# Redesigning a minibinder against a Bacillota acyltransferase

The target is an acyltransferase from Bacillota, possibly a single domain of it.

Target sequence: MLKGNTMLKTIIIKLIYRAKLLYANSSYERKRKYLIKNGAVIGKKTRLNCHVDAFGTEPFLITVGEDCLFASGVNFITHDGAIKVINTLGKFNGQRMDNMAPIVVGNNVYIGMGAYIMPGVTIGNNVIIGANSVVTHDVPNDSVAVGCPAKKIKTVDEYYNKVVSSGRIYPTAGMSINEKRNYFENENKK

Starting binder: MSEEELVEKFVDFFKEEKEELLKALASNSSSIKSILRKFVKKIFRFIFKNVMGTDAPEIVDKI

This is the structural model for those sequences.
């Protein structure tokens, strides 16, 4: 009976996989544990607002330092599927090849919403990657990089100077939504 | 646990819960949306407990 019911077995396995992902994605620590169990290196205090599937099918090729923050929609690409075209052309004498490379992220790195980190990229320490960036080349320490392809546009020190002068800095980090609302409503009364 | 044992546990779970689901849908006592949410919650509660060996009510409650 069960042997002849391949569709039912497939549905059950998919349900179990979905439950495992729901569990893994339910906290920063559960995300970290899941990814480390699958071979990734992820330093302490690193927070993932992205889902664990953002690390793709080769998390063992990904190394992340300490005290990073990755926004939702960030993806790490450890393989380049475009090699499929070369494989079909037979350029490797009939051998089918993979094009893969590790990704290394240093300490204190912010990666903005929807950014893509491509195979073989090393991101240094104290780096800011802008939202929707496609990072195709290494990013040196203390850099702000944005765009597709991502380019360093300024240093972190230059970012600090611009932010301090912006008039848009508030001492509200760690507040709840209601606390932030109260802060801004009181600020408007001044 | 083997895949065959896992499938057997799911089949037993679905047989038992299918009857309760059909009775609830035939009743005028609750909305269809509410009935289906309860059924989905039971599925994930079953998986967490019997497949993953964990209890995650905070995840189930959000379903």

All structures and changes in binding described here come from calculation, not measurement.

## Step 1

Q: The starting binder is the first template, the design to beat. What do F10W in helix 1 and I47V in helix 2 do to it?

A: Predicted affinity decreases sharply. In the template, F10 rests against target I12 and I16, and I47 against target L15, I16 and A19. The variant cannot be placed reliably. Tryptophan may crowd this nonpolar surface, or valine may underfill it.

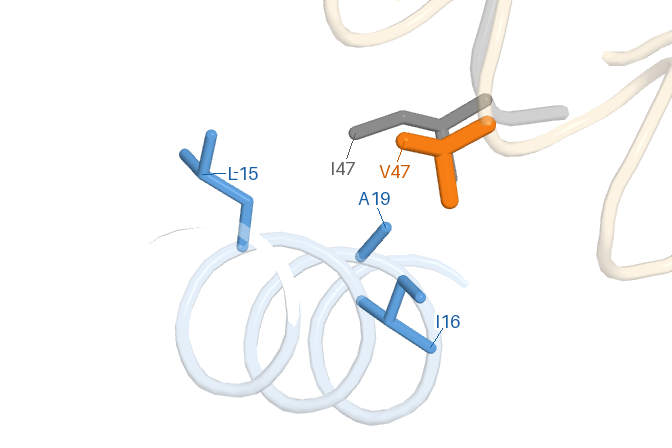
I47V beside target L15, I16 and A19, with the old side chain gray, the new one orange and target residues blue. In every panel, a dashed line is a polar contact in that particular model; the text goes by what most predictions agree on, which may be fewer bonds.

## Step 2

Q: How does the binder fare with K23A in helix 1 and A56Q in a loop?

A: The predicted effect is positive, and this becomes the template. Q56 keeps alanine's contact with target Y23, and its longer, polar side chain adds a hydrogen bond to target R30. Position 23 has no lasting contact either way. The new bond may explain the gain, though it is not tested alone. Meanwhile, binder F10, T54 and E58 let go of target I16, Y23 and R30, respectively.

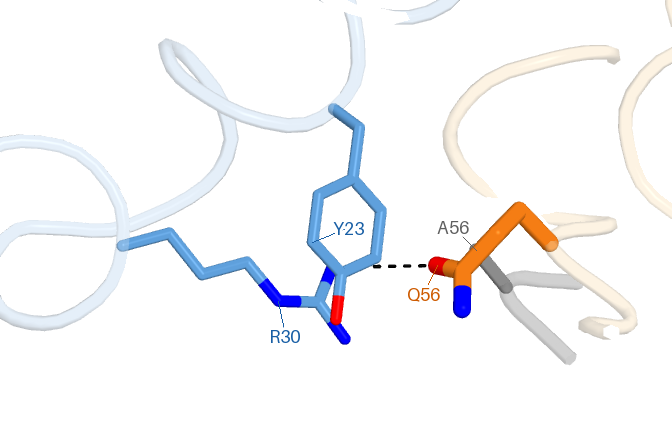
A56Q with target Y23 and R30.

## Step 3

Q: What follows from F10Q together with I43R and F48Y in helix 2?

A: The calculation strongly disfavors them. Binder F10 and F48 meet target I12 and A19, respectively, while I43 grazes target L15. No dependable binding mode remains, perhaps because all three replacements bring polar groups to nonpolar partners.

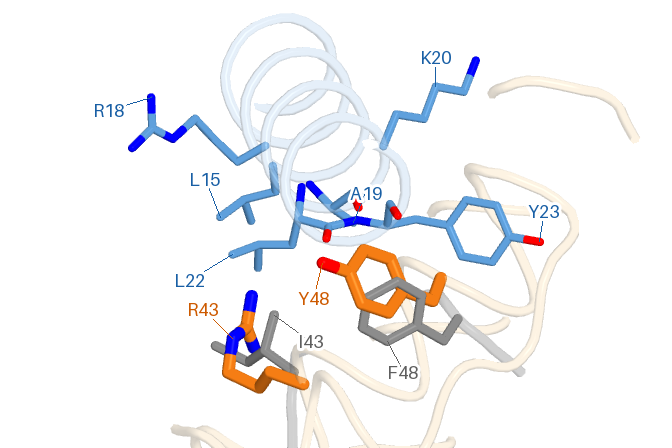
I43R and F48Y laid onto the template's pose, near target L15, A19 and L22.

## Step 4

Q: What about V7I in helix 1 and I63L at the binder's C-terminus?

A: Predicted affinity is essentially unchanged, so the template stays. Position 7 trades packing on target K9 for glancing contact with target L8 and I12. Position 63 loosens against target L22, while binder F44 gains target L15. These small shifts may cancel.

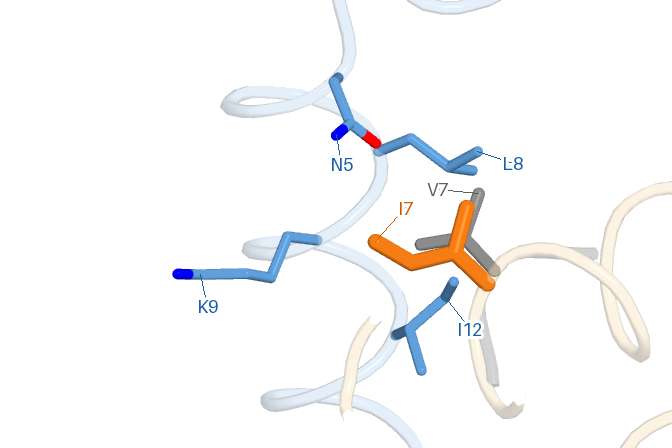
V7I among target N5, L8, K9 and I12.

## Step 5

Q: Helix 2 receives I43L, F48L and V51Y. What happens?

A: This is expected to be a much weaker binder. The original residues lie by target L15, A19 and I16, respectively, the first only loosely. With no trustworthy model of the new complex, contacts cannot show which replacement is responsible.

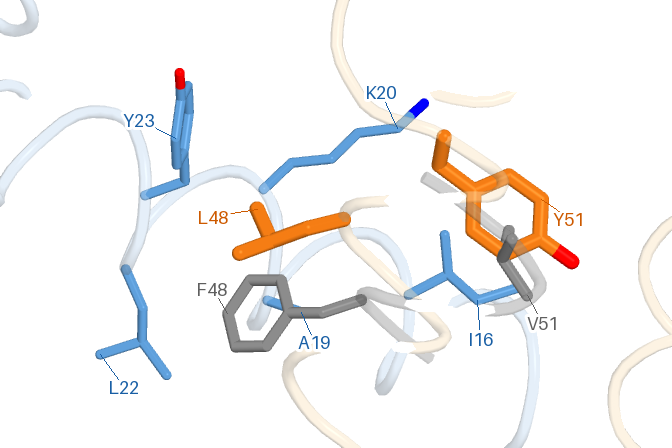
F48L and V51Y facing target I16, A19, K20, L22 and Y23.

## Step 6

Q: What is the effect of F10Y with I47F?

A: The predicted effect is strongly negative. F10 normally touches target I12, and I47 fits against target L15, I16 and A19, but the variant's placement is uncertain. A rigid ring may suit position 47 poorly, and tyrosine's hydroxyl may be costly to bury.

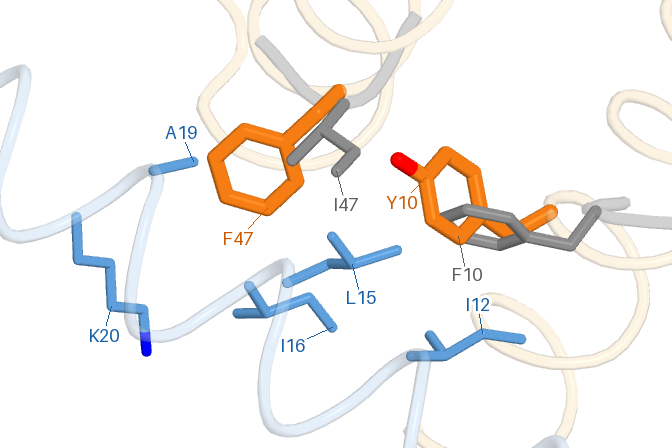
I47F and F10Y near target I12, L15, I16 and A19.

## Step 7

Q: How do E3D and L6F, both in helix 1, affect binding?

A: They are predicted to diminish it greatly. F6 retains leucine's contacts with target I12 and I16, but D3 loses glutamate's packing and salt bridge with target K9. Aspartate has the same charge with one carbon fewer, so it may fall short in this arrangement.

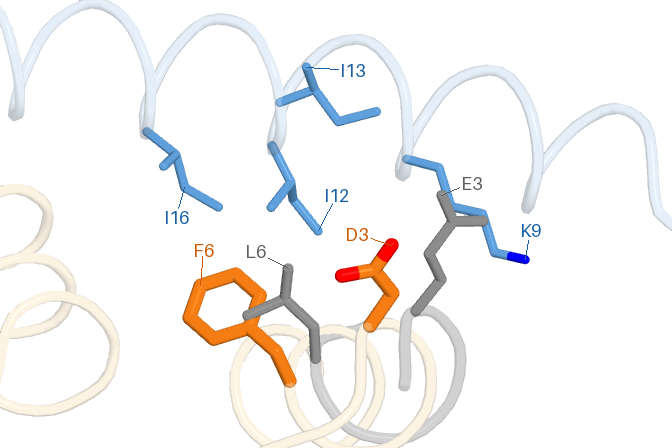
L6F and E3D with target K9, I12, I13 and I16.

## Step 8

Q: Suppose the binder takes I47Y and V51L. What results?

A: Predicted affinity decreases steeply. Both original residues press on target I16, with I47 also covering target L15 and A19, and the variant finds no convincing fit. As in step 6, a ring at 47 may be too bulky, though L51 could contribute.

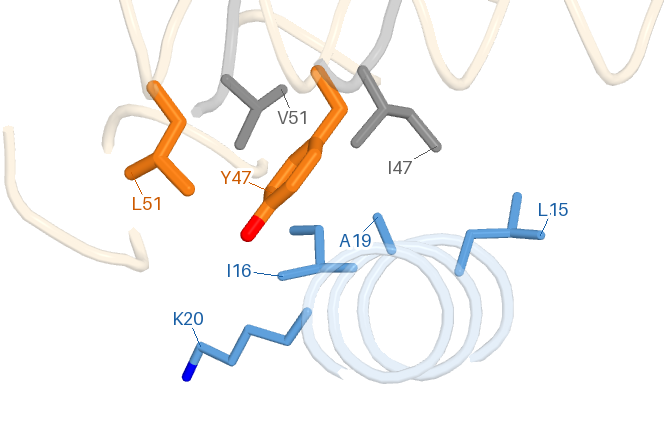
I47Y and V51L beside target L15, I16, A19 and K20.

## Step 9

Q: Where do E3Q and I47D lead?

A: The pair is heavily disfavored by the calculation, which yields no reliable complex. Glutamine lacks the charge for E3's salt bridge to target K9. Aspartate puts a charge where I47 meets target L15, I16 and A19, which probably cannot compensate it for lost water.

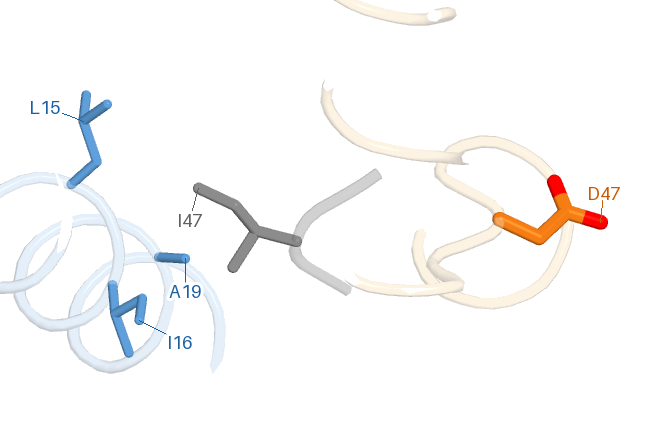
I47D laid onto the template's pose, by target L15, I16 and A19.

## Step 10

Q: What comes of L6K with M52F, at the end of helix 2?

A: A far weaker binder is expected. K6 loses leucine's hold on target I12 and I16, and binder E3 parts from target K9. Position 52 keeps target A19 and K20 but exchanges target Y23 for I16. Binder F14 and F44 pick up target L8 and L15, respectively, apparently too little to offset the losses.

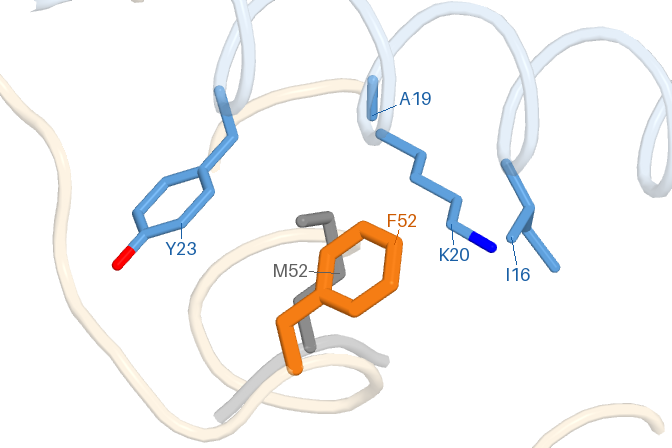
M52F with target I16, A19, K20 and Y23.

## Step 11

Q: How does E3D perform alongside F44L in helix 2?

A: The predicted effect is large and negative. In the template, E3 pairs with target K9 and F44 spans target R18, A19 and L22. The variant has no clear docking position, possibly because both side chains lose reach.

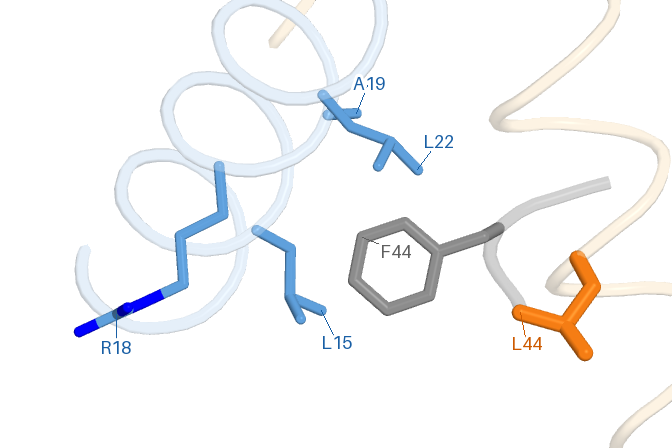
F44L near target L15, R18, A19 and L22.

## Step 12

Q: What do F10V, V51M and M52Y do together?

A: They are predicted to boost binding, and all three enter the template. V10 still touches target I12. Position 51 moves from target I16 to K20, and position 52 keeps target Y23 while releasing A19 and K20.

Helix 1 also changes partners: E3 switches its salt bridge from target K9 to K20, V7 gains target I13, V11 gains target L8, and L6 leaves target I12. The smaller V10 may let the helix settle differently, but no replacement can be credited alone.

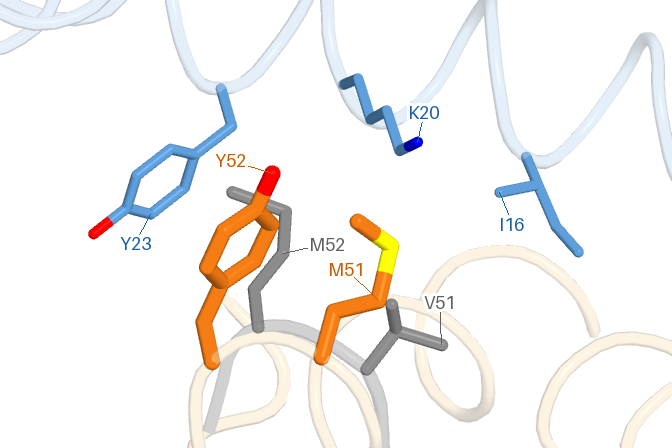
M52Y and V51M with target I16, K20 and Y23, the earlier binder laid onto the variant's pose.

## Step 13

Q: How does this template respond to V7M, I47L and F48L?

A: Predicted affinity decreases. M7 gains target L2 and I12 but leaves I16, L47 also loses target I16, and L48 loses target L22. Binder M51 picks up target I16 and A19, yet E3's salt bridge and V11's contacts with target L8 and I12 disappear. All three replacements remain nonpolar, suggesting that shape matters too.

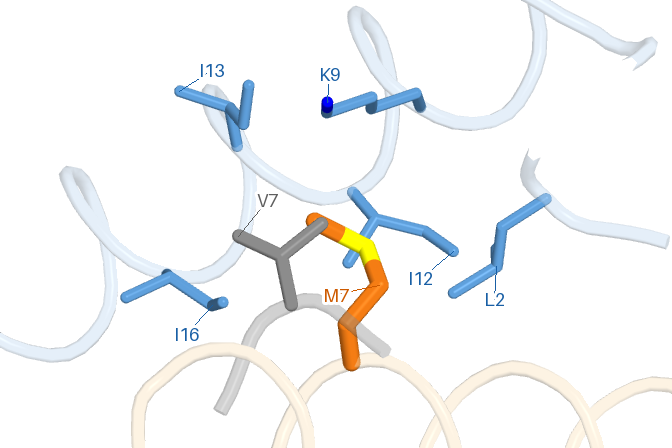
V7M among target L2, K9, I12, I13 and I16.

## Step 14

Q: What happens with V7I and K15Q in helix 1, plus F48G?

A: The calculation strongly disfavors the combination. I7 loses target K9, while Q15 gives up lysine's hydrogen bond to target N5 and only brushes target L8. Lacking a side chain, G48 leaves target A19 and L22 and may destabilize its helix. Binder V11 and F44 lose target L8 and R18, respectively. New backbone hydrogen bonds from F44 and D55 to target Y23 seem insufficient compensation.

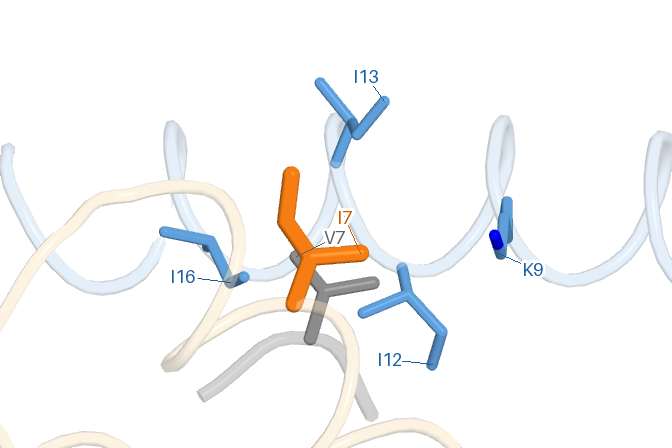
V7I beside target K9, I12, I13 and I16.

## Step 15

Q: What is the result of two aromatic replacements, F44Y and Y52W?

A: The predicted effect is about neutral, and neither is kept. Y44 holds target L15, A19 and L22 but loses R18. W52 keeps target Y23 and adds K20, while binder F14 leaves target I12. The new rings appear to do much the same work as the old.

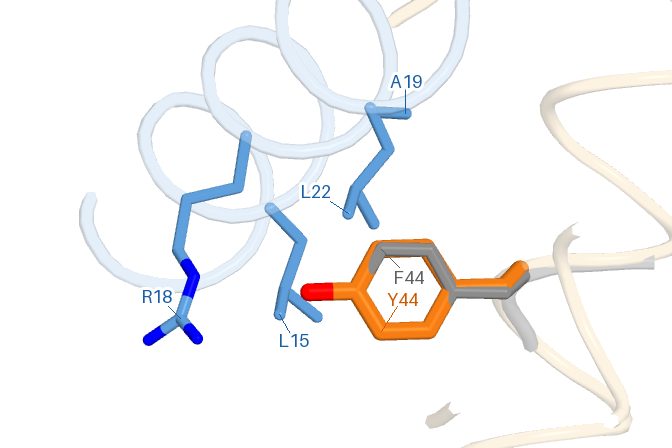
F44Y with target L15, R18, A19 and L22.

## Step 16

Q: How do F14Y in helix 1 and M51W compare with the template?

A: Binding is expected to be similar, so the template stands. Y14 retains target L8 but not I12, and W51 stays on target K20, where there seems to be room for bulk. Binder V10 gains target I16, while V11 loses target L8 and K15 loses target N5 and L8.

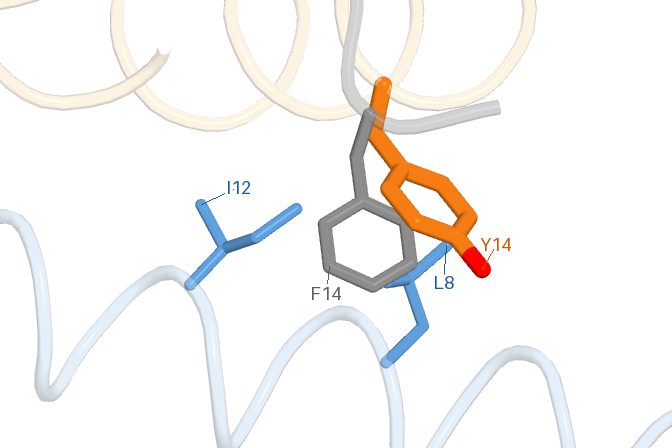
F14Y next to target L8 and I12.

## Step 17

Q: What do V10N and F44L produce?

A: They are predicted to diminish binding severely. V10 normally meets target I12, and F44 covers target L15, R18, A19 and L22, but no credible complex emerges for the variant. As in steps 3 and 11, polarity at 10 or a missing ring at 44 could be responsible.

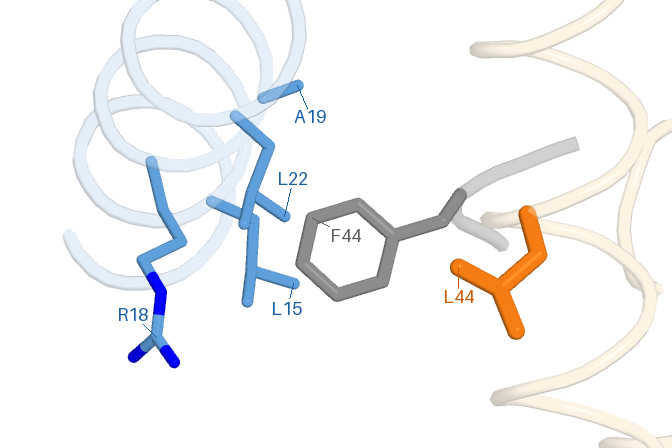
F44L laid onto the template's pose, by target L15, R18, A19 and L22.

## Step 18

Q: What is the outcome of E3D, I43M and I63F?

A: Predicted affinity holds roughly level, and the template is retained. D3 preserves the salt bridge to target K20, which may be easier to reach than target K9 in step 7. M43 makes fuller contact with target L15, and F63 stays on target L22. Against this, binder F14 loses target I12, and K15 loses target N5 and L8.

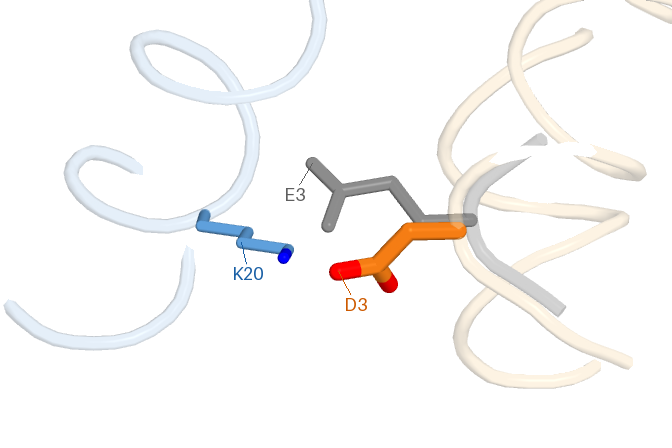
E3D with target K20.

## What this target wants

The best design comes from step 12 and carries F10V, K23A, V51M, M52Y and A56Q. Its interface is confidently modelled, and it is expected to be a much stronger binder than the start.

Final binder: MSEEELVEKVVDFFKEEKEELLAALASNSSSIKSILRKFVKKIFRFIFKNMYGTDQPEIVDKI

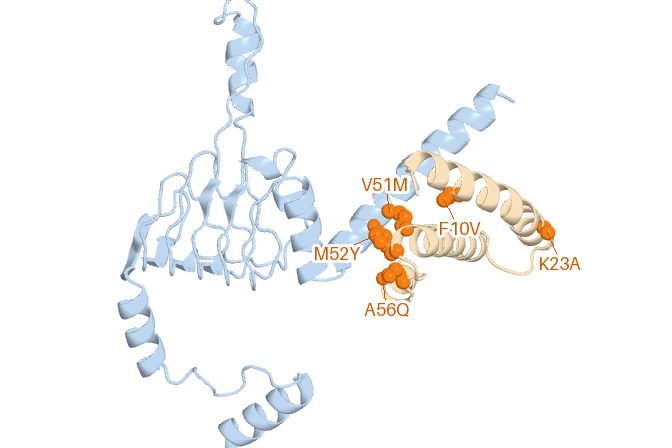
The final complex, with the target pale blue, the binder pale orange and side chains that differ from the start as orange spheres.

The predictions favor a closely fitted nonpolar face against the target's helical surface from L8 to Y23. Because replacements always come in groups, individual preferences are inferences.

On binder helix 1, L6, V7, V10, V11 and F14 together cover target L8, I12, I13 and I16. On helix 2, the predictions favor an aromatic ring at 44, isoleucine at 47 and phenylalanine at 48, gathered around target A19. Methionine or tryptophan suits 51, against target K20, and tyrosine or tryptophan suits 52, against target Y23. Binder I59 and I63 add packing on target L22. Polar partners complete the interface: an acid at 3 for target K20, glutamine at 56 for target R30, and K15, whose bond to target N5 appears dispensable.

The calculations argue against strongly polar residues at 6, 10 or 47, rings larger than phenylalanine's at 10, any ring at 47, and removing the ring at 44 or 48.